Substitutions in a minibinder against a Kordiimonas ubiquitin-like domain-containing protein

The target was a ubiquitin-like domain-containing protein from Kordiimonas sp., or possibly one domain of it: MNKMMKKALCGALLAAVVAPTAMARDTIYVTVADKKRESIDVEDVKIVSVCGLKQMIARKYRLDEGKFDLFRSGSRLDEDKTLKGAGVRSSSEVTVEAVSYSSQCN

The starting design was an 80-residue helical minibinder: SSLEEKFDQLLVVLMTKDPSAEKIEKRIRAVIAELKKGKAKKTRRLKEKARIIRRLVRDVEDIDPALKKEILKYLDEYLA

Co-folded model of the target and the binder:
């Protein structure tokens, strides 16, 4: 751990505080039908639902929510869960795959 | 594979909100051309994609009926 607290500094130089929490969003890598992988940033995988991500993807790619589901590692994601609850973390890869029927998101 | 690429390009258009008939027909012709070659491997993944395409195409209303009938015939043969 950097000891900025060392006071070596007479601190004046050091109003620089490394923010220990990056305000960085979680990055999810999205692949649509084996196309080139792209990224989507979500605020927080503990808050954003699978349904929320699906809606963001539908908007970004102009897709019909009734015609695709989200998958990770070959398994369909449960739309009622948060991304974290569905096993999706920052830097996870999610695929968009066509289906003949998909229920509406709530 | 070239067939999988054509299937995926068609699936992307079919998943699109309000896709143009011209785009759908273009991708259907590309799929038919690949299926006519008769060389495509019939993997589990490709058969699943073919089933989804078949179901979605049945519901498309704004394309040439002859072209629609043709792709459905080739997909049925592929899945047989």
């Amino acid at each position: 751990m950097n000891k900025m607290m060392k006071k070596a500094l007479c601190g004046a130089l050091l109003a620089a505080v490394v923010a220990p929490t990056a305000m960085a969003r979680d990055t999810i890598y999205v692949t649509v039908a084996d196309k080139k992988r792209e990224s989507i940033d979500v605020e927080d995988v503990k808050i954003v639902s699978v349904c929320g991500l699906k809606q963001m993807i539908a908007r970004k790619y102009r897709l019909d929510e009734g015609k695709f589901d989200l998958f990770r590692s070959g398994s369909r994601l449960d739309e009622d869960k948060t991304l974290k609850g569905a096993g999706v973390r920052s830097s996870s890869e999610v695929t968009v795959e066509a289906v003949s029927y998909s229920s509406q998101c709530n | 594979s070239s067939l999988e690429e054509k299937f995926d390009q068609l699936l992307v258009v079919l998943m699109t909100k309000d896709p143009s008939a011209e785009k759908i027909e273009k991708r259907i012709r590309a799929v038919i051309a690949e299926l006519k070659k008769g060389k495509a491997k019939k993997t589990r993944r490709l058969k699943e994609k073919a089933r989804i395409i078949r179901r979605l195409v049945r519901d498309v209303e704004d394309i040439d009926p002859a072209l629609k009938k043709e792709i459905l015939k080739y997909l049925d043969e592929y899945l047989a």

The site combined target strand residues, including V96, E97 and A98, with loop residues around A33 to K35, R62 to K67, and V99 and S100. On binder helix 1, D8 lay against target A33 and D34, L11 against A98, and M15 against V96 and A98. The backbones of binder M15 and loop residue K17 hydrogen-bonded to those of target D64 and R62, respectively. On binder helix 3, R45 formed a salt bridge with target E97, while I52 met A98 and V99, R55 met S100, and L56 met K67. All structures and binding effects described here were predicted, and none was measured.

Round 1 changed L to V at position 56, in helix 3. The variant's predicted interaction kept about the strength of the running best, so the starting design stayed. The shorter side chain left target K67 for A98 and V99. Binder M15, K17 and R55 gained contacts while L11, R45 and I52 lost some, and these shifts may have offset one another.

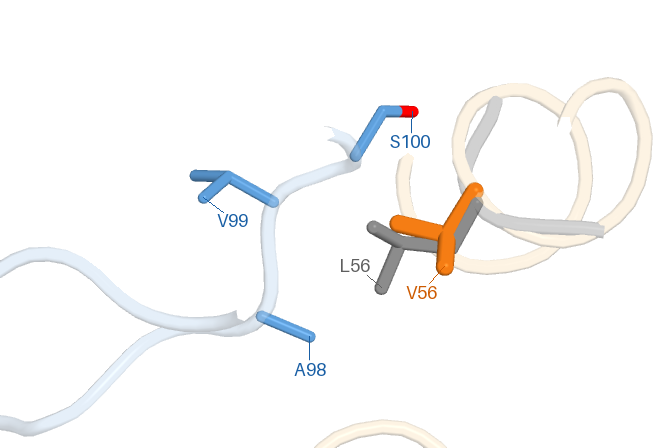
L to V at position 56 near target A98, V99 and S100, with the old binder laid onto the new pose, the old side chain gray, the new one orange and target residues blue. Only one of the repeated predictions is pictured each time, with dashes for its possible hydrogen bonds; some don't hold up in repeat predictions, and the text doesn't count them.

Round 2 changed V to A at position 57, also in helix 3. With alanine introduced, the computed affinity held roughly steady, and the substitution was not kept. Neither side chain made lasting contact with the target, which probably explains the indifference.

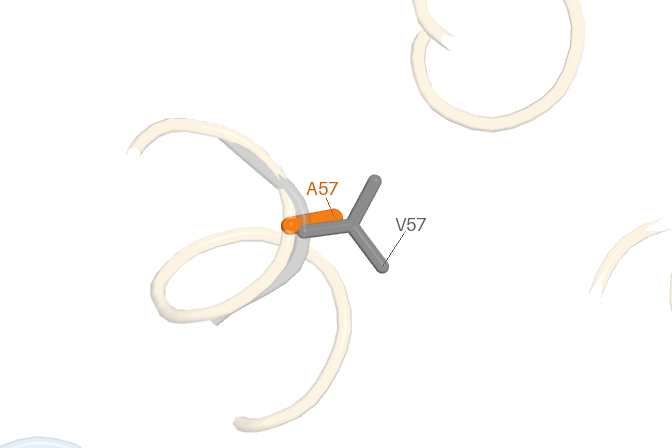
V to A at position 57, with no target residue close enough to draw.

Round 3 changed D to I at position 8, L to I at position 11 and L to W at position 14 in helix 1, and T to W at position 16 in the following loop. This binder was expected to bind far less avidly than the running best and was dropped. Binder D8 and L11 had rested on the target, whereas L14 only grazed target K67 and T16 grazed R62 to D64. The variant could not be placed reliably. The bulky tryptophans may have crowded that loop, but neither was tested alone.

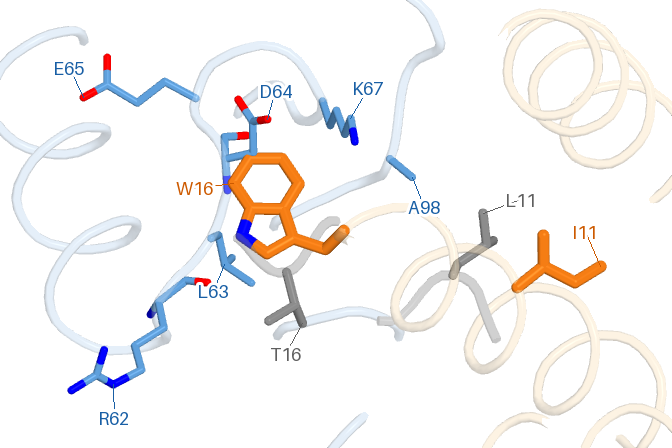
T to W at position 16 and L to I at position 11, laid onto the earlier pose beside target R62 to E65, K67 and A98.

Round 4 changed M to E at position 15, K to Y at position 17, R to H at position 45 and L to Y at position 56. The modelled interaction lost a great deal of strength against the running best, and the variant was discarded. No dependable bound structure emerged. Putting a charge where methionine had covered target V96 and A98 was a plausible cost, as was removing the arginine paired with target E97.

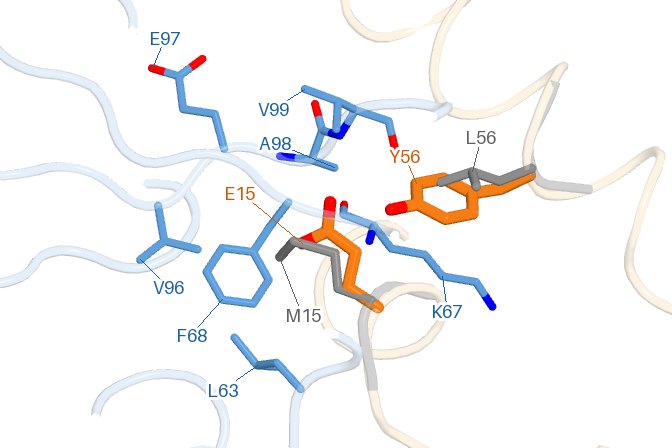
M to E at position 15 and L to Y at position 56, laid onto the earlier pose beside target L63, K67, F68 and V96 to V99.

Round 5 changed L to V at position 11, R to E at position 45, R to H at position 55 and L to I at position 56. With these introduced, predicted affinity fell, and the starting design remained. Binder V11 barely reached target A98, and E45 lost the salt bridge to E97, whose charge it now shared. These losses may have outweighed a hydrogen bond from binder H55 to target S100 and the packing of I56 along A98 to S100.

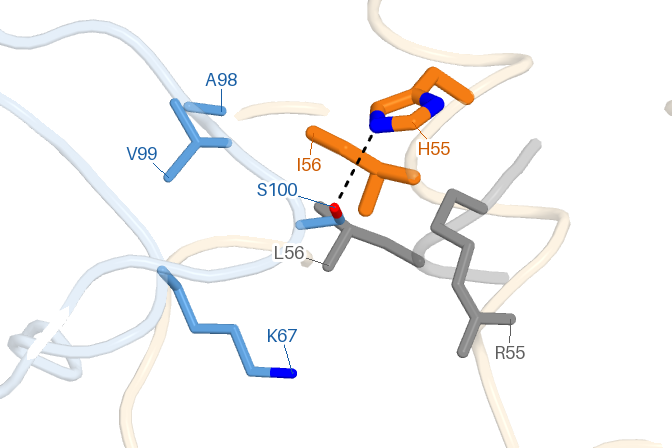
L to I at position 56 and R to H at position 55, with target K67 and A98 to S100.

Round 6 changed R to D at position 55. This binder was expected to bind more avidly and became the running best. Arginine had simply leaned on target S100, whereas aspartate also hydrogen-bonded to it, and binder L56 now reached S100 too. A short carboxylate is a good acceptor for serine, although the benefit could also have come from the neighbouring packing or from removing a long, positive side chain.

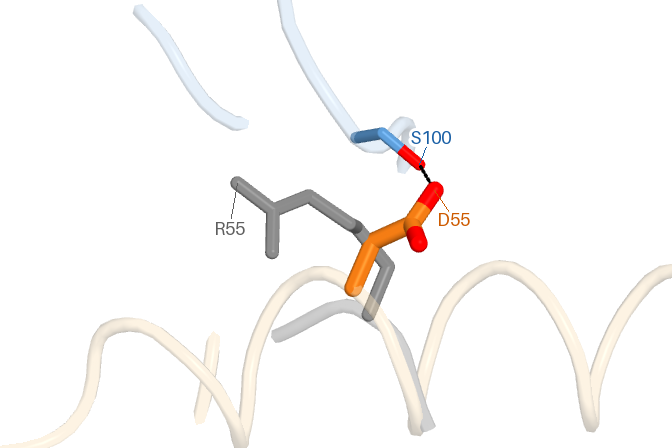
R to D at position 55, with target S100.

Round 7 changed D to N at position 8, Q to E at position 9, I to A at position 52 and D to R at position 55. The predicted interaction lost strength against the running best, and the set was not kept. Binder N8 hydrogen-bonded to the backbone of target A33, and binder R45 and K49 formed salt bridges with target D34. However, binder A52 retained only a glancing contact with target A98, and R55 gave up the hydrogen bond to S100. Undoing round 6 and thinning the packing probably outweighed the gains.

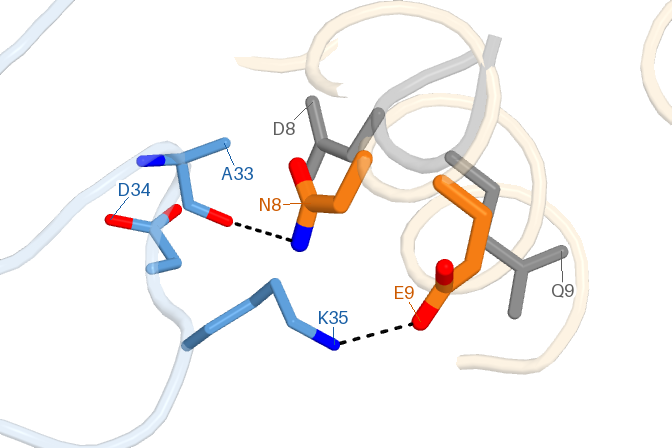
D to N at position 8 and Q to E at position 9, with target A33, D34 and K35.

Round 8 changed Q to H at position 9, K to R at position 17, D to Q at position 55 and L to Q at position 56. Computed affinity fell, leaving the running best in place. Binder H9 gained a hydrogen bond to target D34, while R17 and Q56 bonded to the target backbone at L63 and V99. Yet binder Q55 scarcely met target S100, and the leucine packing on K67 and S100 was gone. Polar groups must shed water to pair, so the new bonds may have repaid little.

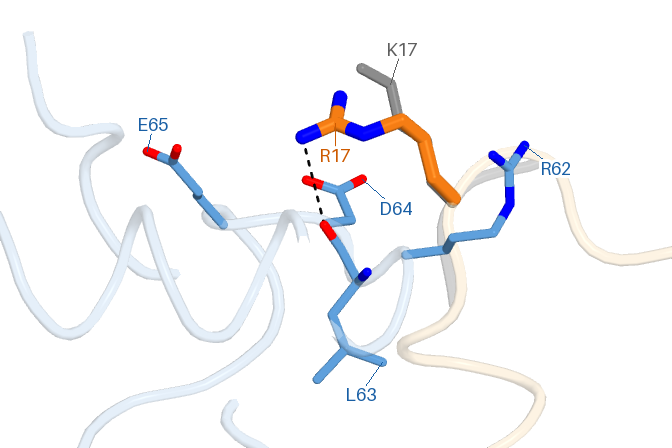
K to R at position 17, with target R62 to E65.

Round 9 changed L to H at position 11, T to S at position 16, R to A at position 45 and D to E at position 55. The binder was predicted to bind much less avidly than the running best and was set aside. Its position on the target was too uncertain to assign contacts. Binder T16 and R45 had touched the target only lightly in the running best, so disturbing L11 on target A98 or D55 on S100 seemed the likelier cause.

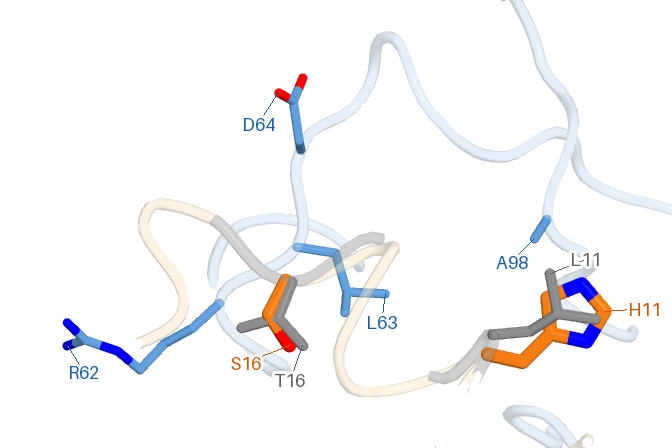
T to S at position 16 and L to H at position 11, with target R62 to D64 and A98.

Round 10 changed V to I at position 12, L to M at position 14, I to N at position 52 and D to Y at position 55. The modelled interaction was far weaker than that of the running best, and nothing was carried forward. Binder I12 settled against target A33, and M14 stayed marginal. Binder N52 traded packing on target A98 and V99 for a hydrogen bond to the A98 backbone, Y55 met S100 without a hydrogen bond, and L56 left K67. The losses along helix 3 plausibly dominated.

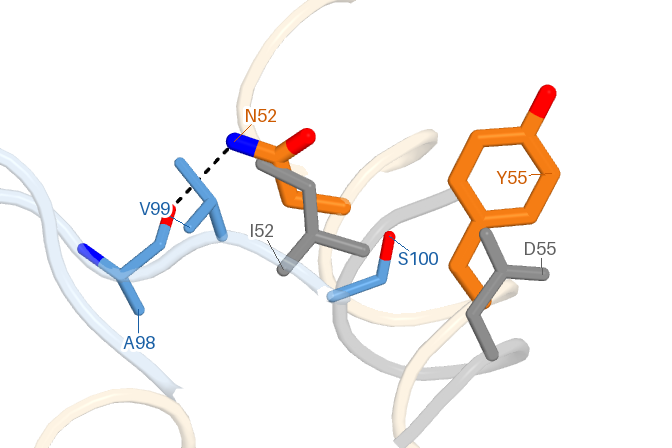
I to N at position 52 and D to Y at position 55, with target A98, V99 and S100.

Round 11 changed D to N at position 62, in a binder loop. With asparagine introduced, predicted affinity stayed about level, and the running best was retained. Neither residue engaged the target consistently, so this charge appeared to matter little.

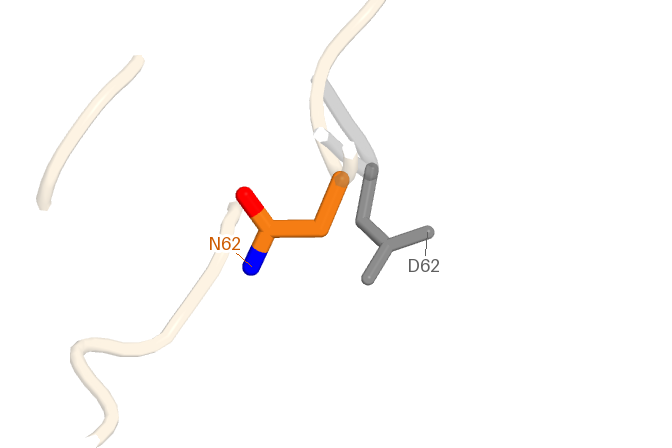
D to N at position 62, with no target residue near enough to show.

Round 12 changed L to I at position 56. This binder was expected to bind less avidly than the running best and was not adopted. Isoleucine, which branches closer to the backbone, kept target S100 but exchanged K67 for V99. Binder D55 lost its hold on target S100, and M15 shifted from V96 to F68. Valine had given up K67 without evident cost in round 1, so the combined losses at positions 55 and 56 may explain the difference.

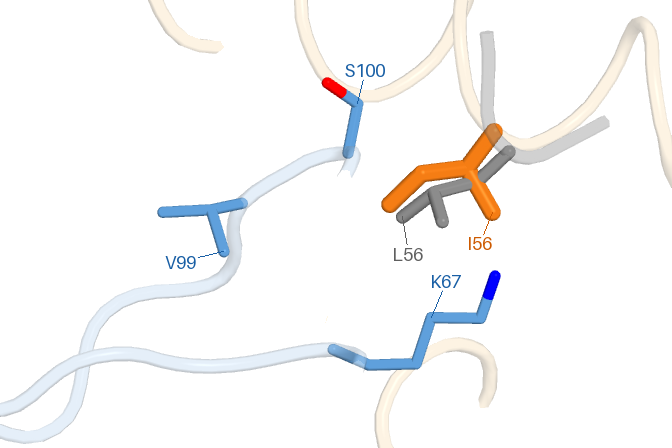
L to I at position 56, with target K67, V99 and S100.

Round 13 changed D to S at position 8, L to Y at position 11, K to R at position 17 and L to E at position 56. The computed interaction weakened sharply against the running best, and the variant was dropped. It had no trustworthy bound arrangement. A large ring in place of the leucine on target A98, or a charge in place of the leucine on K67 and S100, could have spoiled the fit.

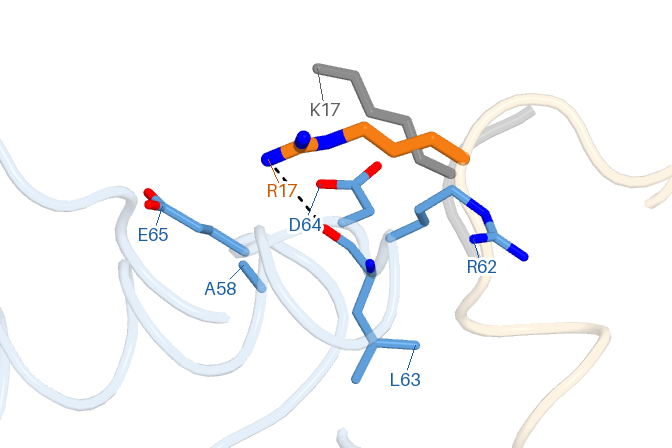
K to R at position 17, with target A58 and R62 to E65.

Round 14 changed D to N at position 8, Q to D at position 9, I to V at position 52 and L to M at position 56. With these introduced, predicted affinity rose, and all four joined D55 in the running best. Binder N8 hydrogen-bonded to the backbone of target A33, D9 formed a salt bridge with K35, and R45 gained one with D34. Binder V52 still covered target A98, while the flexible M56 spanned K67, V99 and S100. Binder M15 moved from target V96 to F68. The gains apparently outweighed the loosening of binder D55 from target S100 and the approach of binder E4 to the like-charged target D34, though no single substitution could be credited.

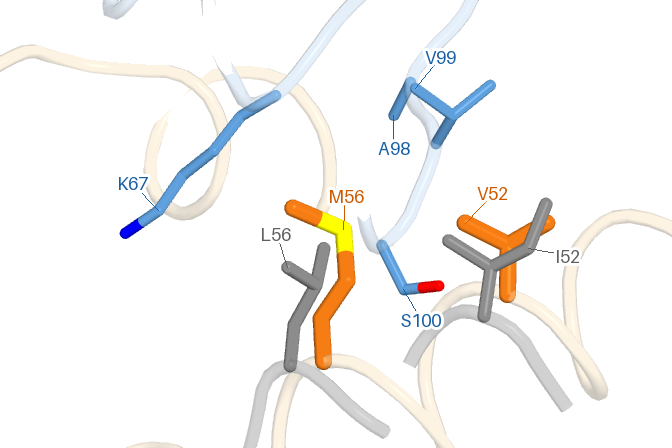
L to M at position 56 and I to V at position 52, with target K67 and A98 to S100.

Round 15 changed L to K at position 11, L to I at position 14, K to N at position 49 and D to E at position 55. The binder was expected to bind far less avidly than the running best and was rejected. Binder N49 lost the salt bridge to target D34, M15 left F68, and M56 exchanged S100 for A98. However, binder K11 kept target A98 and paired with E97, E55 hydrogen-bonded to S100, and I14 remained peripheral. The contacts did not readily explain so large a drop, though partly burying a lysine may have contributed.

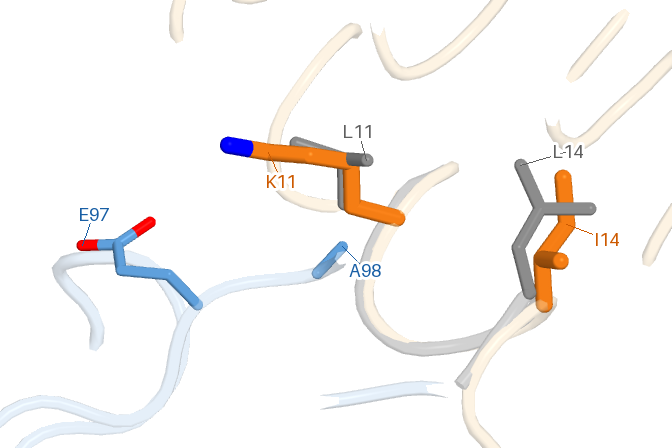
L to K at position 11 and L to I at position 14, with target E97 and A98.

Round 16 changed I to L at position 71, in helix 4. The predicted interaction roughly matched the strength of the running best, which stayed. Neither isomer held a contact with the target, consistent with the lack of effect.

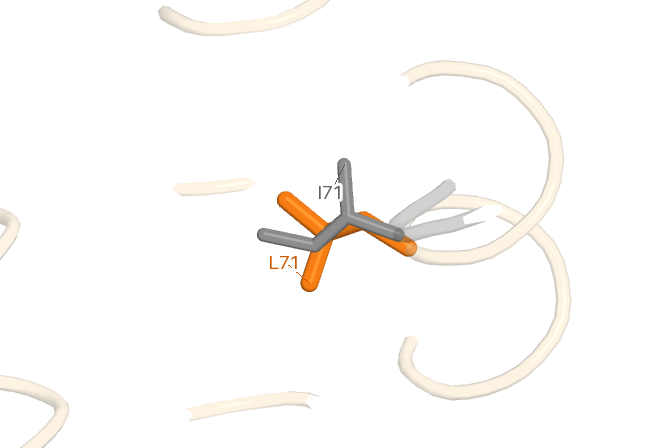
I to L at position 71, with no target residue within drawing range.

The best design overall came from round 14 and was predicted to bind far more strongly than the start, with a confidently modelled interface. It carried N8, D9, V52, D55 and M56: SSLEEKFNDLLVVLMTKDPSAEKIEKRIRAVIAELKKGKAKKTRRLKEKARVIRDMVRDVEDIDPALKKEILKYLDEYLA

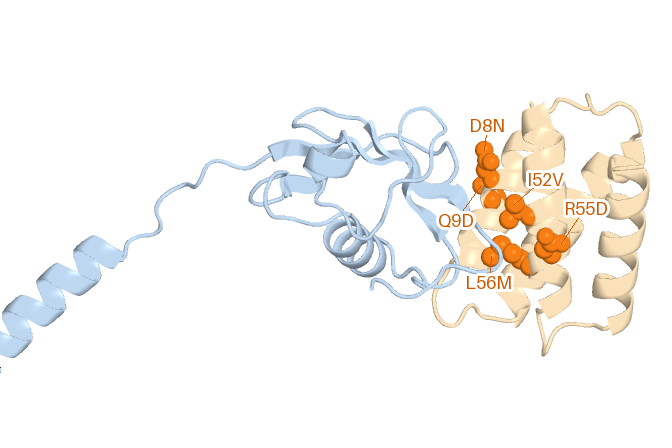
The whole final complex, with the target pale blue, the binder pale orange and side chains that differ from the start as orange spheres.

Taken together, the predictions favored a nonpolar centre over target A98, supplied by binder L11, M15 and a valine or isoleucine at position 52. Every variant that replaced L11 or M15 fared worse, although always alongside other substitutions. Position 56 was best served by leucine or methionine reaching both target K67 and S100, while the backbones of binder M15 and K17 held target D64 and R62.

Around that centre, the favored design had complementary polar groups: binder N8 at the backbone of target A33, D9 opposite K35, R45 and K49 opposite D34, and R45 also at E97. Aspartate at position 55 was the only substitution predicted to help on its own, though its hydrogen bond did not survive in the final model. The predictions argued against combinations that put charged, polar or aromatic residues at positions 11, 15 or 56, or alanine or asparagine at 52, even when new hydrogen bonds appeared. Conservative substitutions away from the interface, at positions 57, 62 and 71, offered no predicted gain.